Nanobody substitutions against CysN/CysC

The binder covers a surface made mostly of beta strands, with adjoining loops and a bit of helix, on the bifunctional enzyme CysN/CysC from Paraburkholderia ultramafica. The target sequence may represent just one domain of the enzyme. Every complex described here is modeled, and every binding outcome is a prediction from those models rather than a measurement.

Target: MLREAAPEPAKKLEADLCWFDDTPLSTQRKYLLRQTTNTVIARIGAIKQVLDVHTLSHATDRHDLTMNDIGRVSLTLQKPIVADAYDSHPGTGAFVLIDEATHHTVAAGMIREFSA

Starting nanobody: DVQLVESGGGLVQAGGSLRLSCAASGFTLPYFNMYWGRQAPGKGREWVSGITGILGDAAYASSVKGRFTISRDNAKNTLYLQMNNLKPEDTALYYCVKAPKIGYRLPYRLDDDDYWGQGTQVTVSS

Structure prediction before any mutation:
Amino acid sequence: MLREAAPEPAKKLEADLCWFDDTPLSTQRKYLLRQTTNTVIARIGAIKQVLDVHTLSHATDRHDLTMNDIGRVSLTLQKPIVADAYDSHPGTGAFVLIDEATHHTVAAGMIREFSA
Amino acid sequence: DVQLVESGGGLVQAGGSLRLSCAASGFTLPYFNMYWGRQAPGKGREWVSGITGILGDAAYASSVKGRFTISRDNAKNTLYLQMNNLKPEDTALYYCVKAPKIGYRLPYRLDDDDYWGQGTQVTVSS
Repeated sequence: MLREAAPEPAKKLEADLCWFDDTPLSTQRKYLLRQTTNTVIARIGAIKQVLDVHTLSHATDRHDLTMNDIGRVSLTLQKPIVADAYDSHPGTGAFVLIDEATHHTVAAGMIREFSA
Repeated sequence: DVQLVESGGGLVQAGGSLRLSCAASGFTLPYFNMYWGRQAPGKGREWVSGITGILGDAAYASSVKGRFTISRDNAKNTLYLQMNNLKPEDTALYYCVKAPKIGYRLPYRLDDDDYWGQGTQVTVSS
């Protein structure tokens, strides 16, 4: 049986991130985005929306993402990846972010939208 | 408010199958670590299976590995446990459990500050 349409290359992502690190997200830092066996350099462009996990409400005026926060962010990749939206293909639509300096996993993400 | 409503339990003969469901409300299920726990009469609570938030990595207690499958349906905000080749030892009240914090790794342990459903009874006859 043939598979559905092949995943498209992507260099810009919109994703939901769950933040695990005690150092807040920085738009000035480079992160490593790991998707399956692929690893690329990523920068976070903007925090668009933050979900407070205690109130389950969204805040659009927050400018940081700290431990146990979930936020919608934009990401720009140094090299394209083969991407899918999370709701369609959770395996290839998921990724982790790794702090380049410490090599600790700082977030897990769900790809919501993507483009070249 | 967090609500977890289990269903799909019942009486089944050994070797049979059941699929448990947990309808979740008050949170977006795929963001959080979710577990199935069980409690047999006269015994403590037992961690059965878990699935990580986002990445969806599944883990199983050794007693059920290969027979049970945890899964979730993001669109329905629902957690599932497919239980195959059931044994009398699987007889228990089965609970859906939500971790209070997000995480990417599963503890093989249930915690007092987890959120628990009311449970659904599974009874496996000889």

Residues are numbered sequentially along each chain, with no antibody numbering scheme. Substitutions are always in the binder. Each mutant is made from, and compared with, the best design so far, called the incumbent.

Problem. How does the starting design respond to P30W in CDR1 together with K101H and Y104Q in CDR3?

Solution. The mutant ranks worse. In the incumbent, P30 grazes target Y86 and M110, K101 packs against target N68, and Y104 rests on target F20 and T105. The mutant has no reliable modeled pose, so its contacts are unknown. Tryptophan may be too bulky at 30, but any of the substitutions could be responsible.

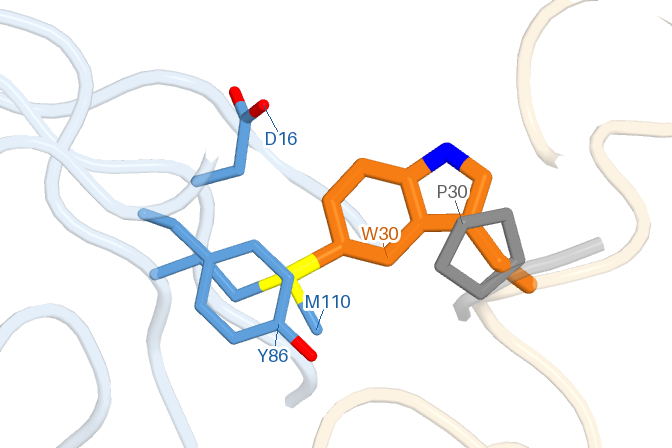
P30W near target D16, Y86 and M110, with the old side chain gray, the new one orange and target residues blue. Here and below, any dashes link polar atoms that lie close in one sampled model; the text counts only contacts that most of the models share.

Problem. What follows from reversing a charge in CDR3 with R105D?

Solution. Predicted affinity falls. Binder R105 has no lasting contact with the target, and the mutant cannot be placed with confidence, so contacts do not explain the loss. An effect on loop shape or overall charge is possible.

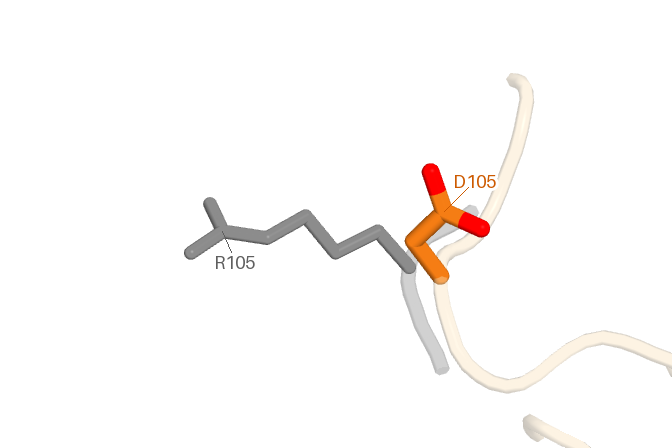
R105D, with no target residue close enough to be drawn.

Problem. What happens when I54F puts an aromatic ring in CDR2?

Solution. This is a poorer predicted binder. I54 nestles against target C18, A108, G109 and M110, while its backbone hydrogen-bonds to target Y86. No dependable pose emerges with phenylalanine. The hydrophobic character remains, which suggests that the ring's size or shape is the difficulty.

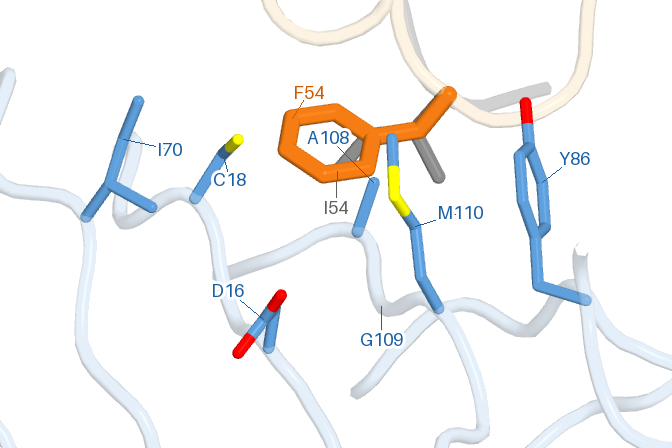
I54F, overlaid on the incumbent's pose, near target C18, Y86, A108, G109 and M110.

Problem. How does a mutant combining F27N in CDR1, I54Q in CDR2 and Y104F in CDR3 compare?

Solution. It ranks worse. Polar amides replace both F27, which lies against target L56, and I54, which occupies the nonpolar patch around target C18. Position 104, beside target F20 and T105, loses its hydroxyl. Weaker hydrophobic packing is a plausible cause, but the pose is uncertain and the effects cannot be separated.

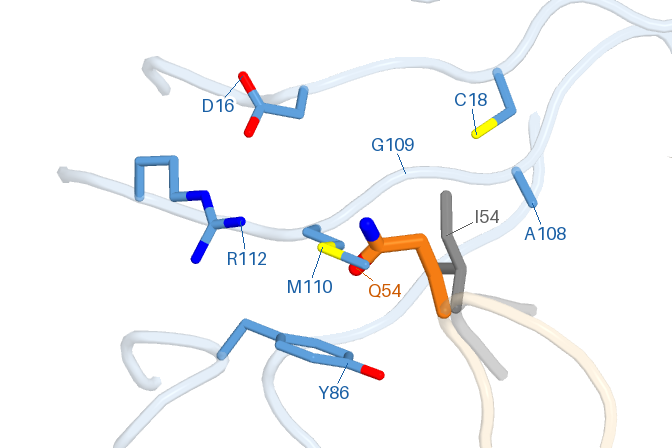
I54Q, overlaid on the incumbent's pose, near target C18, Y86, A108 and M110.

Problem. What does G26F, which adds a large side chain to CDR1, do?

Solution. The result is a predicted loss. G26 only brushes target L56, and the model offers no trustworthy arrangement in which the new ring extends that contact. Glycine permits backbone angles that other residues resist, so the substitution may disturb the loop.

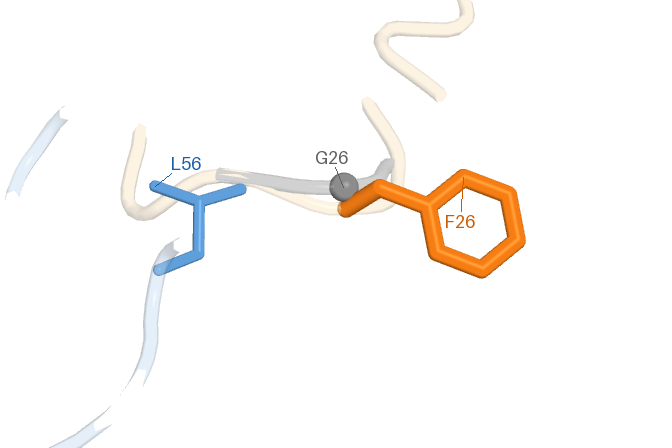
G26F, overlaid on the incumbent's pose, beside target L56.

Problem. Leucine is an isomer of isoleucine. How does I54L fare?

Solution. The mutant is expected to be a weaker binder. Its placement is uncertain, leaving no evidence that leucine reproduces the packing of I54 on target C18, A108, G109 and M110. Since size and hydrophobicity hardly change, the site appears sensitive to shape, including where the side chain branches.

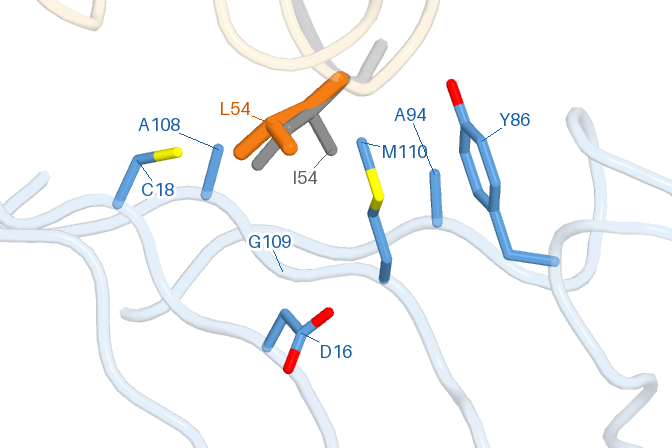
I54L, overlaid on the incumbent's pose, near target C18, A108, G109 and M110.

Problem. What is the effect of F32I in CDR1?

Solution. Predicted affinity drops. F32 lies on target V53 and I70, and the isoleucine mutant settles into no convincing pose. Both side chains are nonpolar, so the branched one may simply suit this spot, or the loop itself, less well than a flat ring.

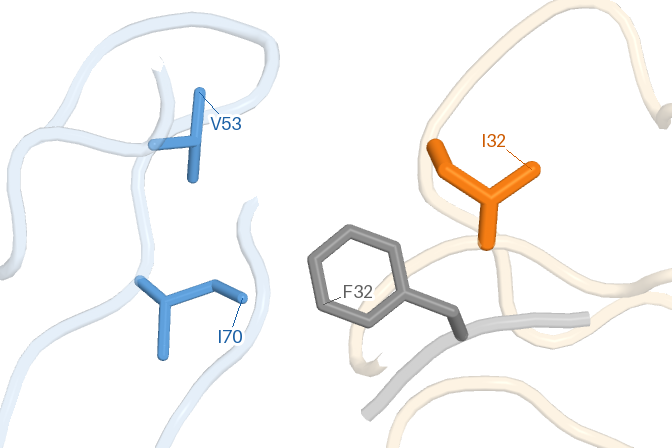
F32I beside target V53 and I70.

Problem. How does the design respond to F27A and Y31L in CDR1, along with I54R in CDR2?

Solution. This mutant ranks worse. In the incumbent, Y31 hydrogen-bonds to target D16 and packs on D16, C18, L51, I70 and M110. Leucine cannot make that side-chain bond, alanine removes the ring that meets target L56, and arginine brings charge to the nonpolar site of I54. Each could hurt, and no reliable pose is available to tell them apart.

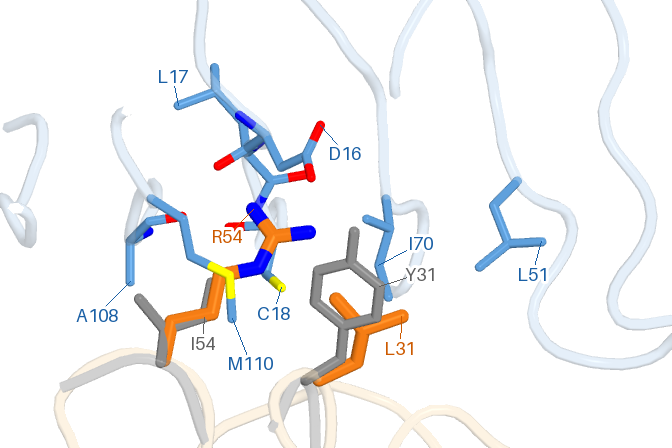
I54R and Y31L, overlaid on the incumbent's pose, near target D16, C18, L51, I70, A108 and M110.

Problem. What does Y31D do as a single substitution?

Solution. It gives a poorer predicted binder, whose position on the target is unresolved. Aspartate removes the ring that spans target C18, L51, I70 and M110, and replaces a hydrogen-bond donor with a negative charge near target D16. Lost packing and repulsion are both reasonable explanations.

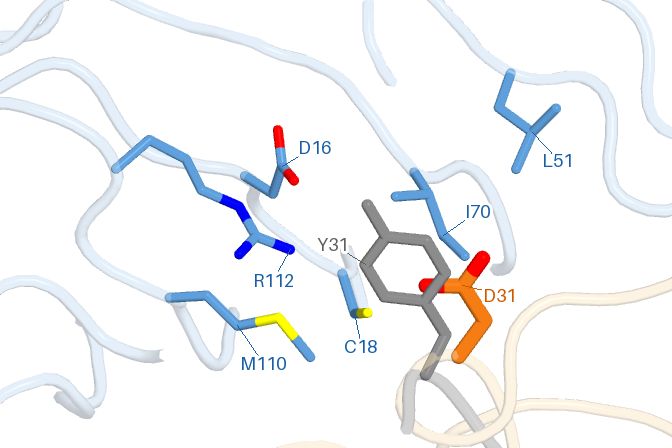
Y31D, overlaid on the incumbent's pose, near target D16, C18, L51, I70 and M110.

Problem. What comes of combining G26Q, F27Y and F32L, all in CDR1?

Solution. The combination is a predicted loss. It alters G26 and F27, both next to target L56, and removes the F32 ring from target V53 and I70. The new contacts cannot be read with confidence. The result echoes G26F and F32I, though it isolates no cause.

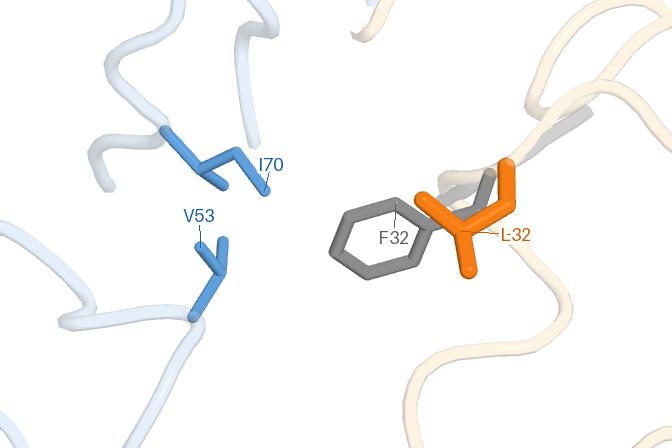
F32L beside target V53 and I70.

Problem. How does K101L, in CDR3, compare with the incumbent?

Solution. Predicted affinity rises sharply, and this mutant becomes the incumbent. L101 packs on target N68 just as lysine does, while binder L55 in CDR2 gains a contact with target A108. Leucine may provide the same packing without the cost of partly burying a charge, although the small change in contacts does not by itself explain so large a gain.

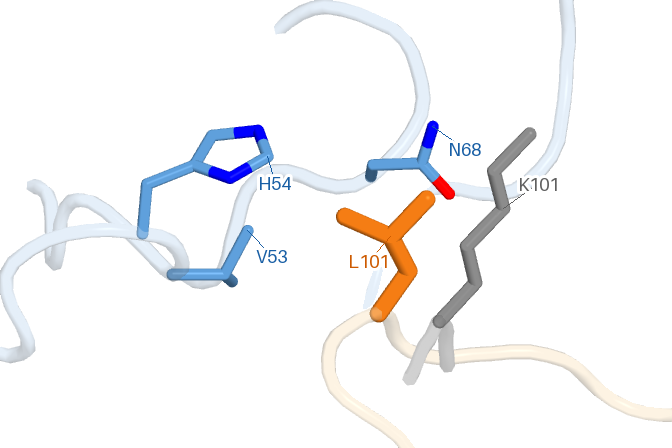
K101L near target V53, H54 and N68.

Problem. With L101 in place, what follows from Y31F and N33D in CDR1, plus I102P and Y104F in CDR3?

Solution. The mutant ranks far worse and has no credible pose. Y31F removes the hydroxyl available to target D16. Proline constrains the backbone at 102, where isoleucine packs on target C18, W19, F20, N68 and I70. N33 has no stable target contact, and Y104 rests on target F20. The substitutions at 31 and 102 are likely suspects, but neither is isolated.

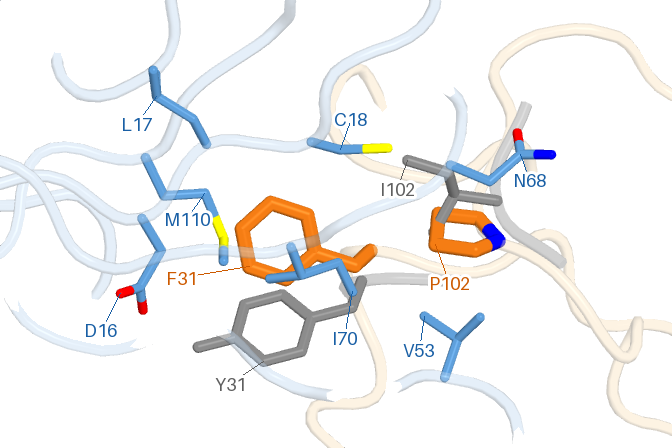
Y31F and I102P near target D16, C18, N68, I70 and M110.

Problem. What happens when I102V shortens a CDR3 side chain by one carbon?

Solution. Predicted affinity is about the same, and the incumbent stays. V102 keeps the packing on target C18, F20, N68 and I70 but no longer reaches W19, and binder L55 loses target A108. Those lost contacts therefore seem to matter little.

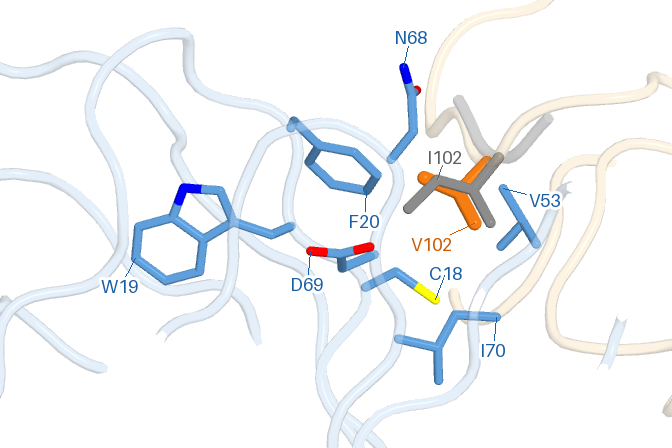
I102V near target C18, W19, F20, N68 and I70.

Problem. How does a mutant carrying P30V in CDR1, A58T in CDR2, and G103R and Y104P in CDR3 fare?

Solution. It is a better predicted binder, and all these substitutions are carried forward. V30 packs on target Y86 and M110, as proline does in the incumbent. P104 retains tyrosine's contact with target F20, R103 only skims F20 as glycine does, and position 58 still has no persistent contact. Binder I102 loses target W19. Contacts do not explain the gain. Altered loop shape or stiffness might, but no one substitution can be credited.

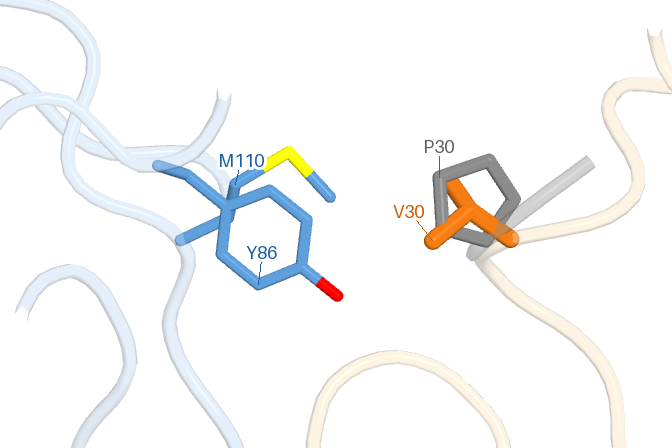
P30V beside target Y86 and M110.

Problem. What is the effect of Y31F and F32R in CDR1, together with L55I in CDR2?

Solution. The predicted loss is large. F31 still touches target D16, I70 and M110, but loses the hydrogen bond to D16 and the packing on C18 and L51. R32 merely grazes target V53 and N68, whereas F32 packs on V53. I55 keeps leucine's contacts with target V96 and A108. Elsewhere, binder F27 leaves target L56, and I54 loses packing on target C18 and Y86. The missing hydroxyl could loosen this region, though the new charge at 32 may also contribute.

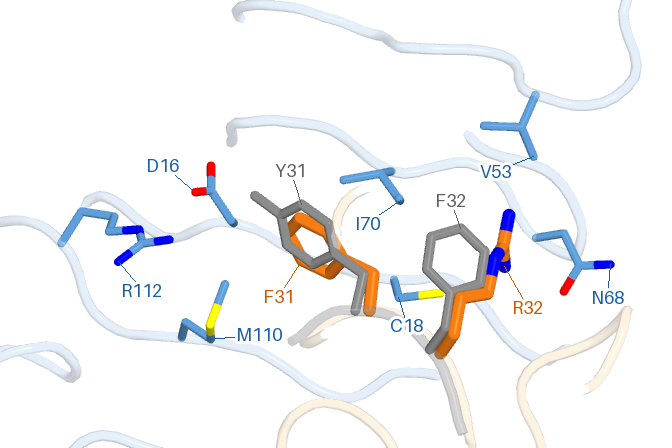
Y31F and F32R near target D16, C18, V53, N68, I70 and M110.

Problem. What comes of F32H in CDR1, T52R in CDR2 and I102L in CDR3?

Solution. The mutant is expected to be a stronger binder and becomes the incumbent. L102 keeps target C18, N68 and I70, adds packing on F20, and makes a backbone hydrogen bond to N68. H32 gives up target V53, and neither residue at 52 holds a target contact. Binder L55 gains target A94, while packing is lost between binder F27 and target L56, Y31 and target L51, and I54 and target Y86. A better fit at 102 may outweigh these losses, but the substitutions are only tested together.

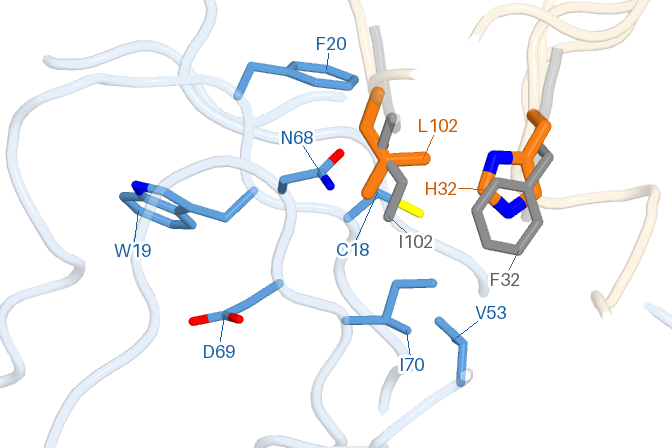
I102L and F32H near target C18, F20, V53, N68 and I70.

That mutant is the best design overall, carrying P30V, F32H, T52R, A58T, K101L, I102L, G103R and Y104P. It ranks far better than the start, and its modeled interface is moderately confident.

Final nanobody: DVQLVESGGGLVQAGGSLRLSCAASGFTLVYHNMYWGRQAPGKGREWVSGIRGILGDTAYASSVKGRFTISRDNAKNTLYLQMNNLKPEDTALYYCVKAPLLRPRLPYRLDDDDYWGQGTQVTVSS

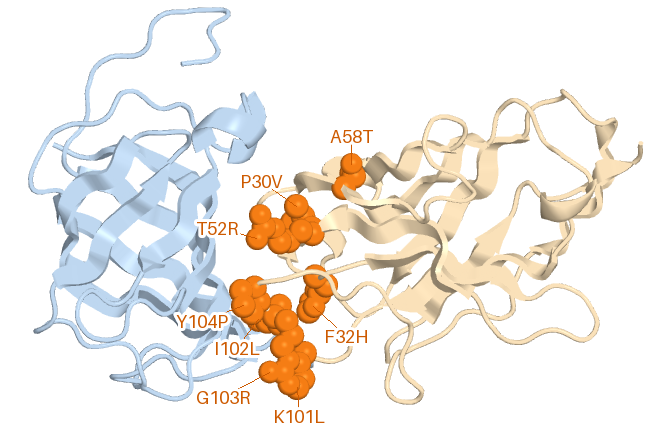
The whole final complex, with the target pale blue, the binder pale orange and side chains that differ from the start as orange spheres.

The predictions favor a binder that covers target C18, I70 and M110 with well-fitted hydrophobic side chains, supported by hydrogen bonds. Tyrosine suits binder position 31, offering a ring to that patch and a hydroxyl to target D16. Isoleucine suits 54, against target C18 and A108 through M110. Its backbone hydrogen-bonds to target Y86, as does binder framework residue R72. In CDR3, the predictions favor leucine over lysine at 101, beside target N68, and a branched aliphatic residue at 102, where the best design has leucine.

Around this core, the final model places binder V30 on target Y86 and M110, L55 on target A94 and F95, and P104 on target F20 and T105. Contacts with target L51, V53 and L56 appear dispensable. The predictions argue against replacing Y31 or I54, even conservatively, and against phenylalanine at 26, isoleucine at 32 and aspartate at 105.